The target is a replication protein from Tissierellia.

Target sequence: MILLNSQPLVLNKELAVILGLNEALILQQVHYWIEINKGKGRNFHEGRYWTYNTIDEWQKEFPFWSNSTIKRAFKRLREMNLIWVDNFNVYQMDRTLWYTIDYEELDKLISHLGNPIGPLVQIGRSIGSNMNQRRRRI

Starting minibinder: SDEERVREERAVARRIARELLARYDKNGNGRLDRDEALAFLEGFFAAMNEEYPDRSFSYDEDSSPEEVEEFAREVIDSQ

In silico complex, binder last:
Amino acid sequence: MILLNSQPLVLNKELAVILGLNEALILQQVHYWIEINKGKGRNFHEGRYWTYNTIDEWQKEFPFWSNSTIKRAFKRLREMNLIWVDNFNVYQMDRTLWYTIDYEELDKLISHLGNPIGPLVQIGRSIGSNMNQRRRRI
Amino acid sequence: SDEERVREERAVARRIARELLARYDKNGNGRLDRDEALAFLEGFFAAMNEEYPDRSFSYDEDSSPEEVEEFAREVIDSQ
């Protein structure tokens, strides 16, 4: 038996039902790092706090998944406008991606599910139209 | 703070660039030909990626030779 000396992953069960297991784990872990950076006053750009990482380093946090599984989950979260991706690196050839969470969009999603709501099609179709243009750099 | 992080990153980048330049710049004048600039940048990317495993330094695959040389000069001049 191994007692963990490192921080375990956190799963929000309600988010897993709404988003899927992989997406909920990733969203929660991105949130964890954003809160760390916010507490340290780091990585503030465009009115919010970000975390940067490579897919290989993300895989070290989710060692039970492939790089492709991680990329697909980030892609889905981005298509839902729950995660934004950008580049705030010092050097132009630094290709490291920066991640943040649209907490307003997340709150809207949760509020729709906490009330009697219309079809979920609205959430899936409208995500990313105008917001993608202003925030997408990939 | 972000200012401290950027300062540390620049200090590491300057050290790496200086070490690589010493290898390729036999005249000590900071000028590299195209092949030397490419080798310099490949070494710089490898060293930066090793120092910062959560960063990804690489070419844009569409970069022209002129863009590559310009970036090498930018790295060297940021000393």
């Amino acid at each position: 038996m191994i007692l963990l000396n490192s921080q375990p992953l956190v799963l929000n069960k309600e988010l897993a039902v709404i988003l899927g297991l992989n997406e909920a784990l990733i969203l929660q872990q991105v949130h964890y790092w954003i809160e760390i950076n916010k507490g340290k006053g780091r990585n503030f750009h465009e009115g919010r706090y970000w975390t940067y990482n490579t897919i290989d380093e993300w895989q070290k946090e989710f060692p039970f998944w492939s790089n492709s599984t991680i990329k697909r989950a980030f892609k889905r979260l981005r298509e839902m406008n729950l995660i934004w991706v950008d580049n705030f690196n010092v050097y132009q050839m630094d290709r490291t991606l920066w991640y943040t969470i649209d907490y307003e969009e997340l709150d809207k999603l949760i509020s729709h599910l906490g009330n009697p709501i219309g079809p979920l099609v609205q959430i899936g179709r409208s995500i990313g139209s105008n917001m993608n243009q202003r925030r997408r750099r990939i | 703070s972000d200012e401290e992080r950027v300062r540390e990153e620049r200090a590491v980048a300057r050290r790496i660039a200086r070490e690589l330049l010493a290898r390729y710049d036999k005249n000590g004048n900071g000028r590299l030909d195209r092949d030397e600039a490419l080798a310099f940048l490949e070494g710089f990317f490898a060293a930066m990626n090793e120092e910062y495993p959560d960063r990804s330094f690489s070419y844009d695959e569409d970069s022209s030779p002129e863009e590559v040389e310009e970036f090498a000069r930018e790295v060297i001049d940021s000393q």

The structures and the changes in binding described here are all computed predictions, and none is confirmed by measurement.

The first round makes the swap E9F in helix 1 of the binder, where the glutamate only grazes target V90. The swap seems to enhance predicted affinity, and this design becomes the template, the base for further swaps. F9 packs against target Y91, while binder D2 leaves target R42 and N43 for V90. A nonpolar ring probably suits the V90–Y91 surface better than a carboxylate, which is costly to remove from water.

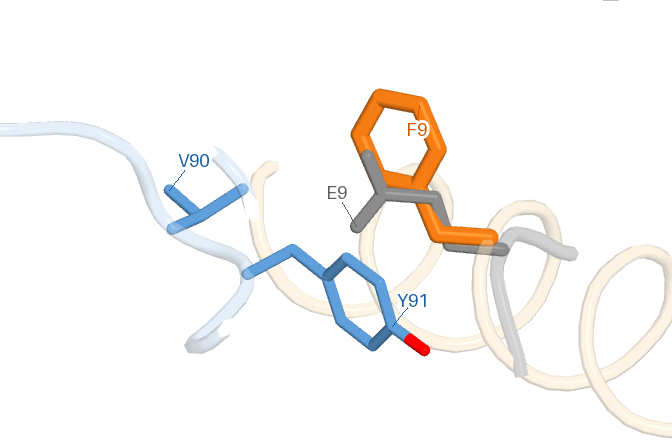
E9F beside target V90 and Y91, with the old binder laid onto the new pose, the old side chain gray, the new one orange and target residues blue. Throughout, dashed lines are the polar contacts of just the one model drawn; the description keeps to bonds found in a majority of the models.

F45Y/D60E alters a helix 2 phenylalanine that rests on target M93 and a loop aspartate that brushes target R95. Per the model, binding moves sharply downward, and the template stays. The variant cannot be placed reliably on the target. A hydroxyl may be unwelcome beside the methionine, but the two swaps cannot be judged separately.

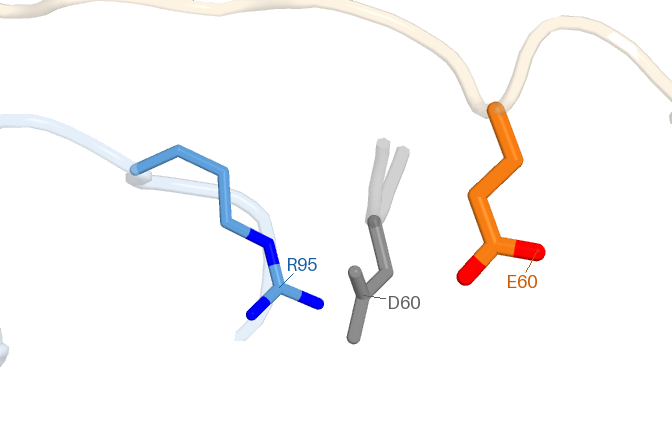
D60E near target R95, with the variant laid onto the template's pose.

F9I/M48P replaces the ring lying on target Y91 and a helix 2 methionine at the fringe of the same tyrosine. The pair leaves the binder's predicted hold much looser and is dropped. No dependable complex emerges. Proline lacks the amide hydrogen that a helix needs and may distort helix 2, although the isoleucine could also contribute.

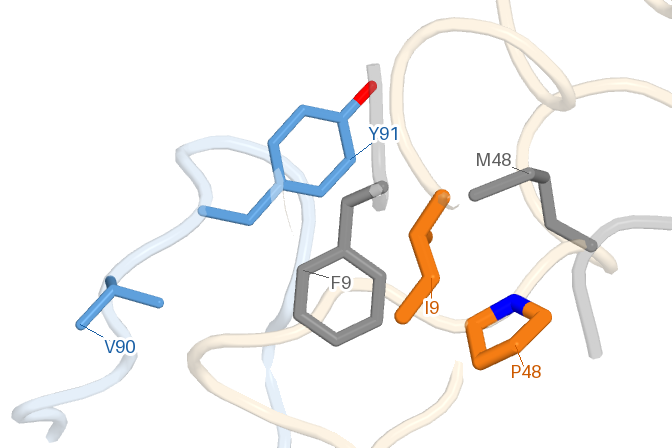
F9I/M48P near target V90 and Y91, superposed on the template's pose.

F57I/Y59Q changes the binder's loop, where F57 lies against target Y91, M93 and D94, and Y59 skims target R95. The swaps seem to leave modelled affinity about intact and are not kept. I57 retains M93 and D94 but gives up Y91, and Q59 remains peripheral. Binder R5 and Y52 now reach target Y91, which may make up for the missing ring.

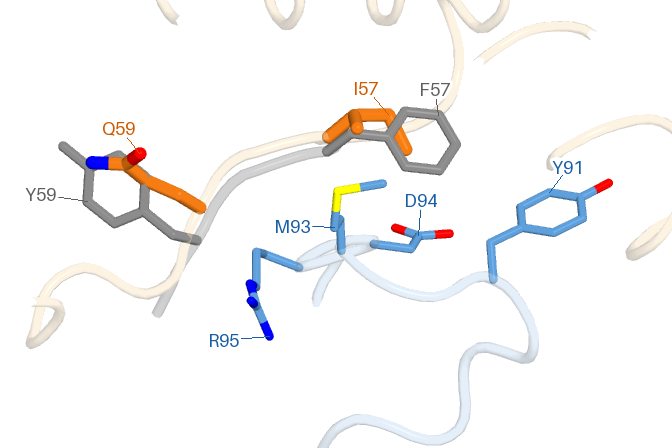
F57I/Y59Q with target Y91, M93, D94 and R95.

D54N neutralizes a loop aspartate in glancing contact with target T54, E57 and T96. Computed binding moves downward, so the template is unchanged. N54 now packs against E57. Removing a negative charge beside a glutamate would ordinarily look helpful, and the contacts do not explain the loss.

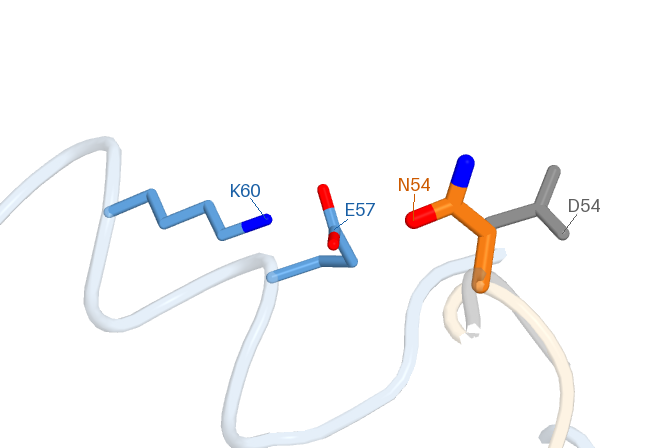
D54N with target E57 and K60.

F45A/S58E removes the helix 2 ring from target M93 and replaces a loop serine whose backbone hydrogen-bonds to that of M93. The pair leaves the predicted hold far tighter and gives the new template. E58 keeps the backbone bond and lays its side chain against target R95, while A45 scarcely reaches M93. The binder shifts, bringing its D2 and R5 onto target R42 and taking its D2 and V6 off V90. Less bulk at position 45 may let it settle differently, and glutamate complements arginine, but this round does not apportion the gain.

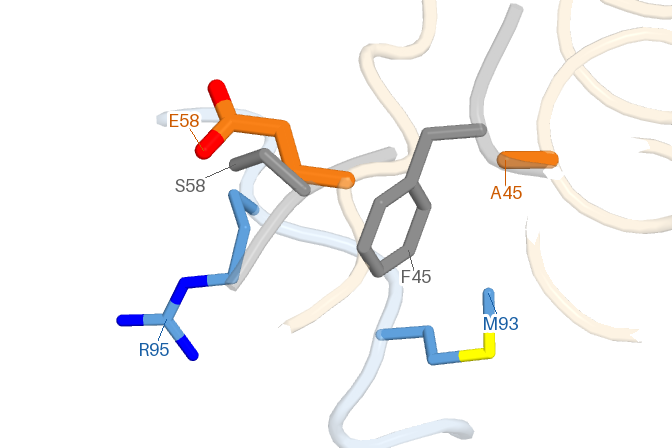
F45A/S58E with target M93 and R95.

D54K reverses the charge of the loop aspartate, which in the shifted pose leans on target Y52. Predicted affinity seems essentially intact, and the swap is not adopted. K54 touches target Y52 and N53, while the backbone of binder P53 loses its hydrogen bond to target T54. The sign of the charge here appears to matter little.

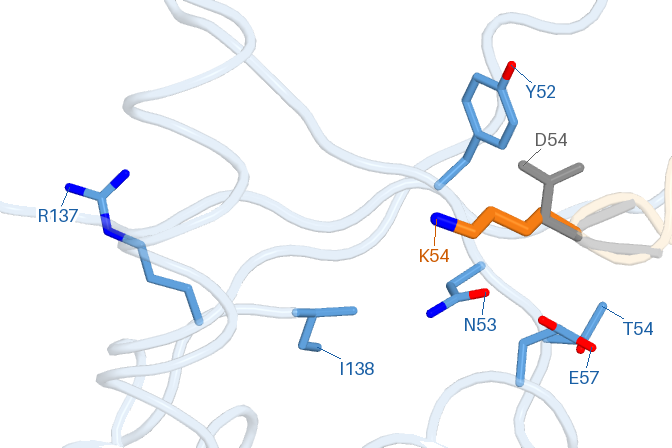
D54K among target Y52, N53, T54, E57, R137 and I138.

R55E/F71M involves both the loop and helix 3. Binder R55 forms a salt bridge with target D94 and both packs against and hydrogen-bonds to target Y52, while binder F71 covers target Y91 and M93. Per the model, binding falls steeply, and the template stands. The variant has no trustworthy pose. A carboxylate facing D94 would turn attraction into repulsion, a plausible cause, though F71M may share the responsibility.

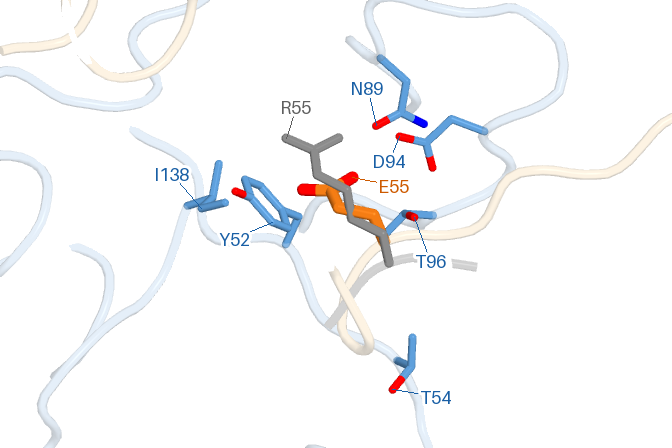
R55E laid onto the template's pose, with target Y52, T54, N89, D94, T96 and I138.

F57Y adds a hydroxyl to the loop ring seated among target Y91, M93 and D94. The swap leaves the modelled hold much looser and is discarded. Y57 keeps M93 and D94 but loses Y91, and binder P53 parts from target T54 and E57. Isoleucine also lost Y91, in a pair that did no evident harm, so that contact alone is an unlikely explanation. More probably the site accommodates the added length and polarity poorly.

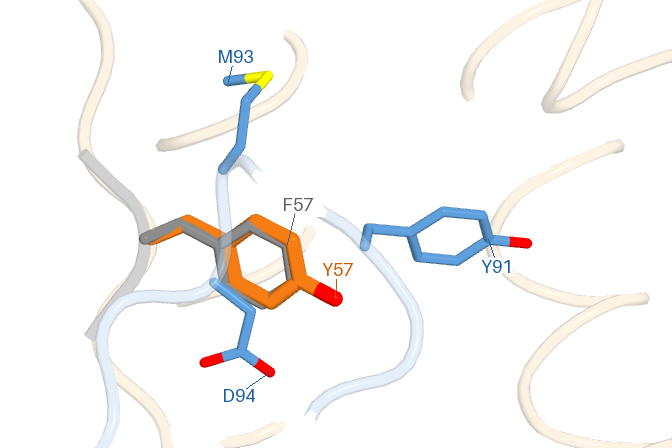
F57Y with target Y91, M93 and D94.

F9L/D54N replaces the helix 1 ring that spans target V90 and Y91, together with the aspartate on target Y52. The pair seems to enhance computed affinity, and both swaps enter the template. L9 keeps both partners, N54 adds a hydrogen bond to target N53, and binder V6 returns to V90. D54N alone was unfavorable before the pose shifted, so either its value depends on its surroundings or the leucine outweighs its cost.

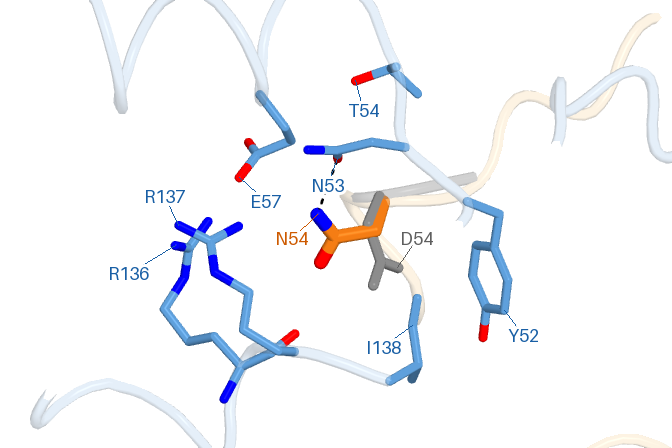
D54N among target Y52, N53, T54, E57, R136, R137 and I138.

A45L enlarges the helix 2 alanine that lies at the edge of target M93. Predicted binding moves downward, and alanine stays. L45 does pack against M93, but binder F44 loses that methionine and binder F57 loses target Y91. Bulk here seems to win its own contact at the expense of its neighbors, which agrees with the earlier pairs containing F45A and F45Y.

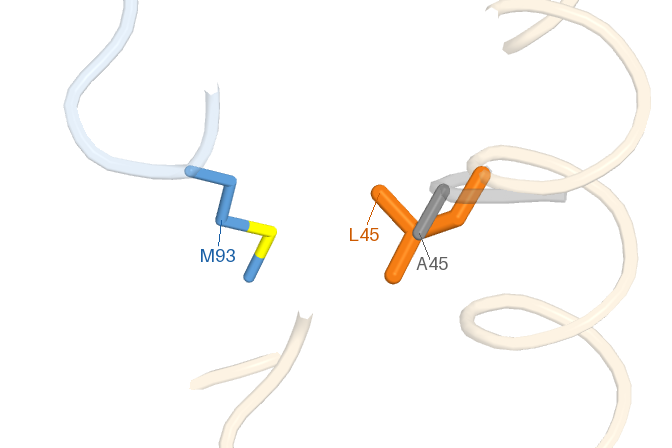
A45L beside target M93.

A13V/P53T changes a helix 1 alanine set against target Y91 and a loop proline that lightly meets target T54 and E57. The swaps leave the expected hold far looser, and neither is retained. The model finds no convincing arrangement for the complex. Branched valine may crowd Y91, or the loop may lose the rigidity that proline supplies.

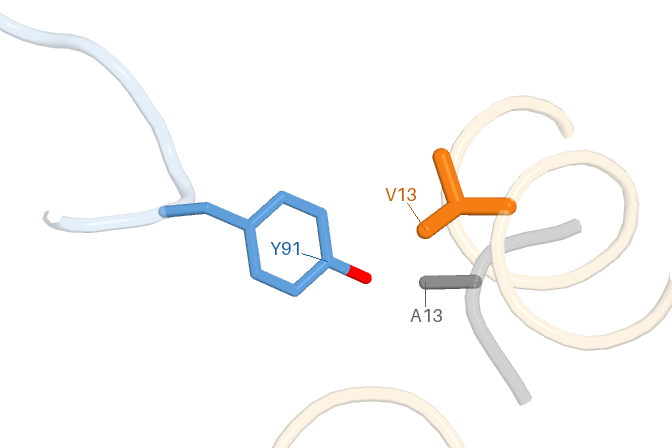
A13V beside target Y91.

E58D shortens the loop glutamate that lies along target R95 and pairs its backbone with target M93. The swap seems to leave predicted affinity intact, and the template keeps E58. D58 preserves the backbone hydrogen bond but no longer packs against R95. That packing therefore looks dispensable, and the main chain is probably the more important part of this residue.

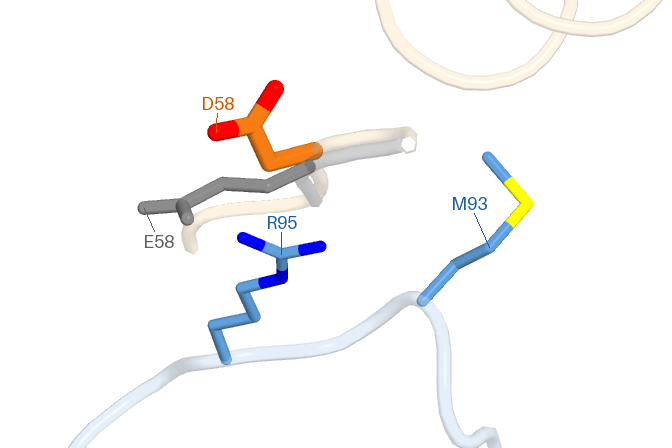
E58D with target M93 and R95.

D2N/A13Q acts on helix 1, where D2 rests on target R42 and hydrogen-bonds to the backbone of target N43, and A13 abuts target Y91. Per the model, binding moves far downward, and the pair is set aside. N2 reproduces the aspartate's contacts. Q13 gains a hydrogen bond to Y91, but binder L9 loses both V90 and Y91, and binder V6 loses V90. The longer residue at position 13 is the likelier cause, perhaps propping the helix away from the nonpolar patch, although it is not tested alone.

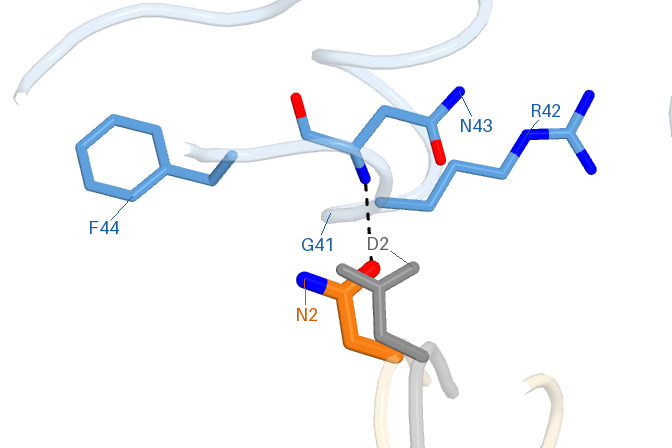
D2N with target G41, R42, N43 and F44.

D2L/R55K replaces the aspartate on target R42 and N43 and the arginine that engages target Y52 and D94. It leaves the computed hold looser, so the template remains. L2 makes only faint contact with target G41, R42 and N43. K55 keeps the salt bridge and still lies on Y52, but lacks the hydrogen bond to Y52 and the packing against D94. Arginine's flat guanidinium group may offer more than charge alone, though the losses at position 2 could count as well.

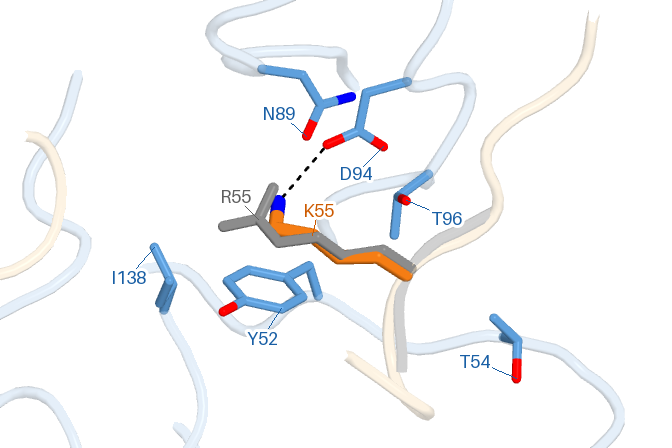
R55K with target Y52, T54, N89, D94, T96 and I138.

F57R/V75E changes the loop ring on target Y91, M93 and D94 and a helix 3 valine that also meets Y91. The pair seems to diminish predicted affinity greatly and is dropped. There is no reliable pose from which to read contacts. Both swaps put a charge into a largely nonpolar cluster, where the cost of shedding water probably goes unrepaid.

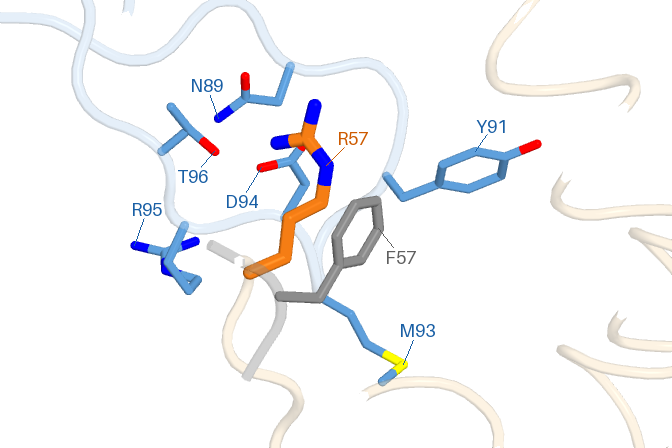
F57R laid onto the template's pose, with target N89, Y91, M93, D94, R95 and T96.

D2I substitutes a branched hydrocarbon for the aspartate that touches target R42 and bonds to the backbone of target N43. Modelled binding moves neither clearly up nor down, and D2 is retained. I2 still rests on R42 without the hydrogen bond, which thus appears optional. This hints that R55K accounts for the loss with D2L/R55K, though leucine sat less closely on R42 than isoleucine does.

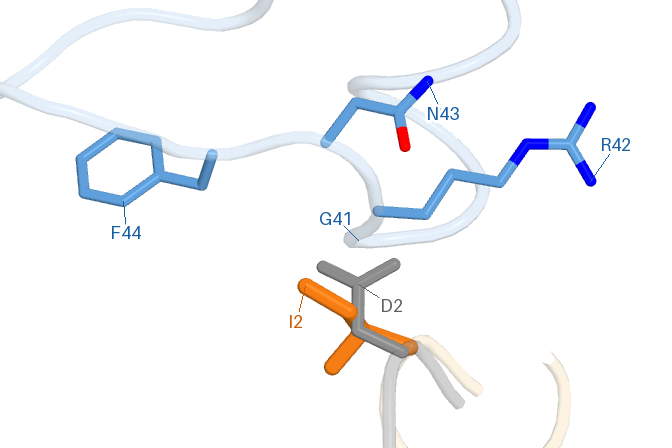
D2I with target G41, R42, N43 and F44.

E58K/V75L reverses the charge of the loop residue lying against target R95 and enlarges the valine on target Y91. The swaps leave the predicted hold about as it was and are not carried forward. K58 keeps the backbone bond to target M93 and the contact with R95, and L75 stays on Y91. Unless the swaps offset each other, charge at position 58 matters little, which points tentatively to F45A as the larger part of the gain from F45A/S58E.

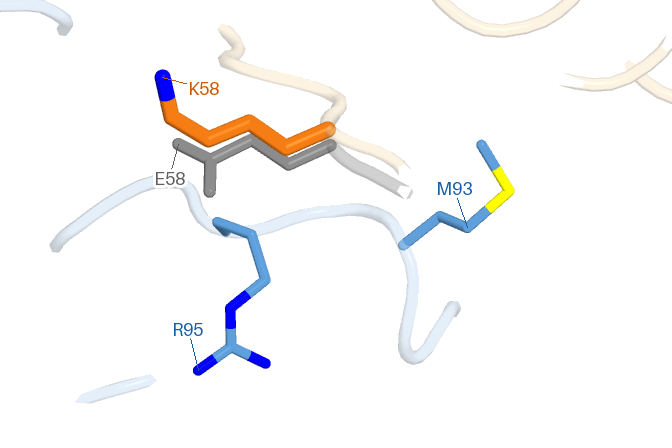
E58K with target M93 and R95.

The best design overall is the template established by F9L/D54N. It differs from the start by E9L/F45A/D54N/S58E, has a confidently modelled interface and is predicted to bind far better.

Final sequence: SDEERVRELRAVARRIARELLARYDKNGNGRLDRDEALAFLEGFAAAMNEEYPNRSFEYDEDSSPEEVEEFAREVIDSQ

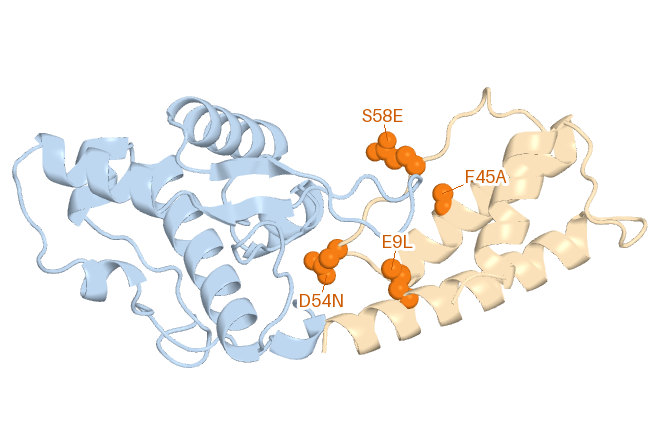
The whole final complex, with the target pale blue, the binder pale orange and the side chains of E9L/F45A/D54N/S58E as orange spheres.

The predictions favor a binder that surrounds target V90, Y91 and M93 with nonpolar side chains of suitable size. Binder V6, L9 and A13 supply these from helix 1, L41 and F44 from helix 2, F57 from the loop, and F71 and V75 from helix 3. Position 9 does well with leucine or phenylalanine, and positions 13 and 45 do best with alanine. Position 57 suits phenylalanine and appears to tolerate isoleucine, but not tyrosine.

Polar recognition falls mainly to the binder's loop. Arginine is favored at position 55, where it joins target Y52 and D94, and the backbones of binder residues 56 and 58 pair with those of target R95 and M93. The side chains at positions 2 and 58 are fairly free to vary, while the preference at 54 may depend on the pose. The changes to avoid, several of them seen only in pairs, are added bulk at 13 or 45, an acid at 55, charges at 57 and 75, and proline within helix 2. In these models, a new contact is seldom worth having if it displaces the packing already present around target Y91 and M93.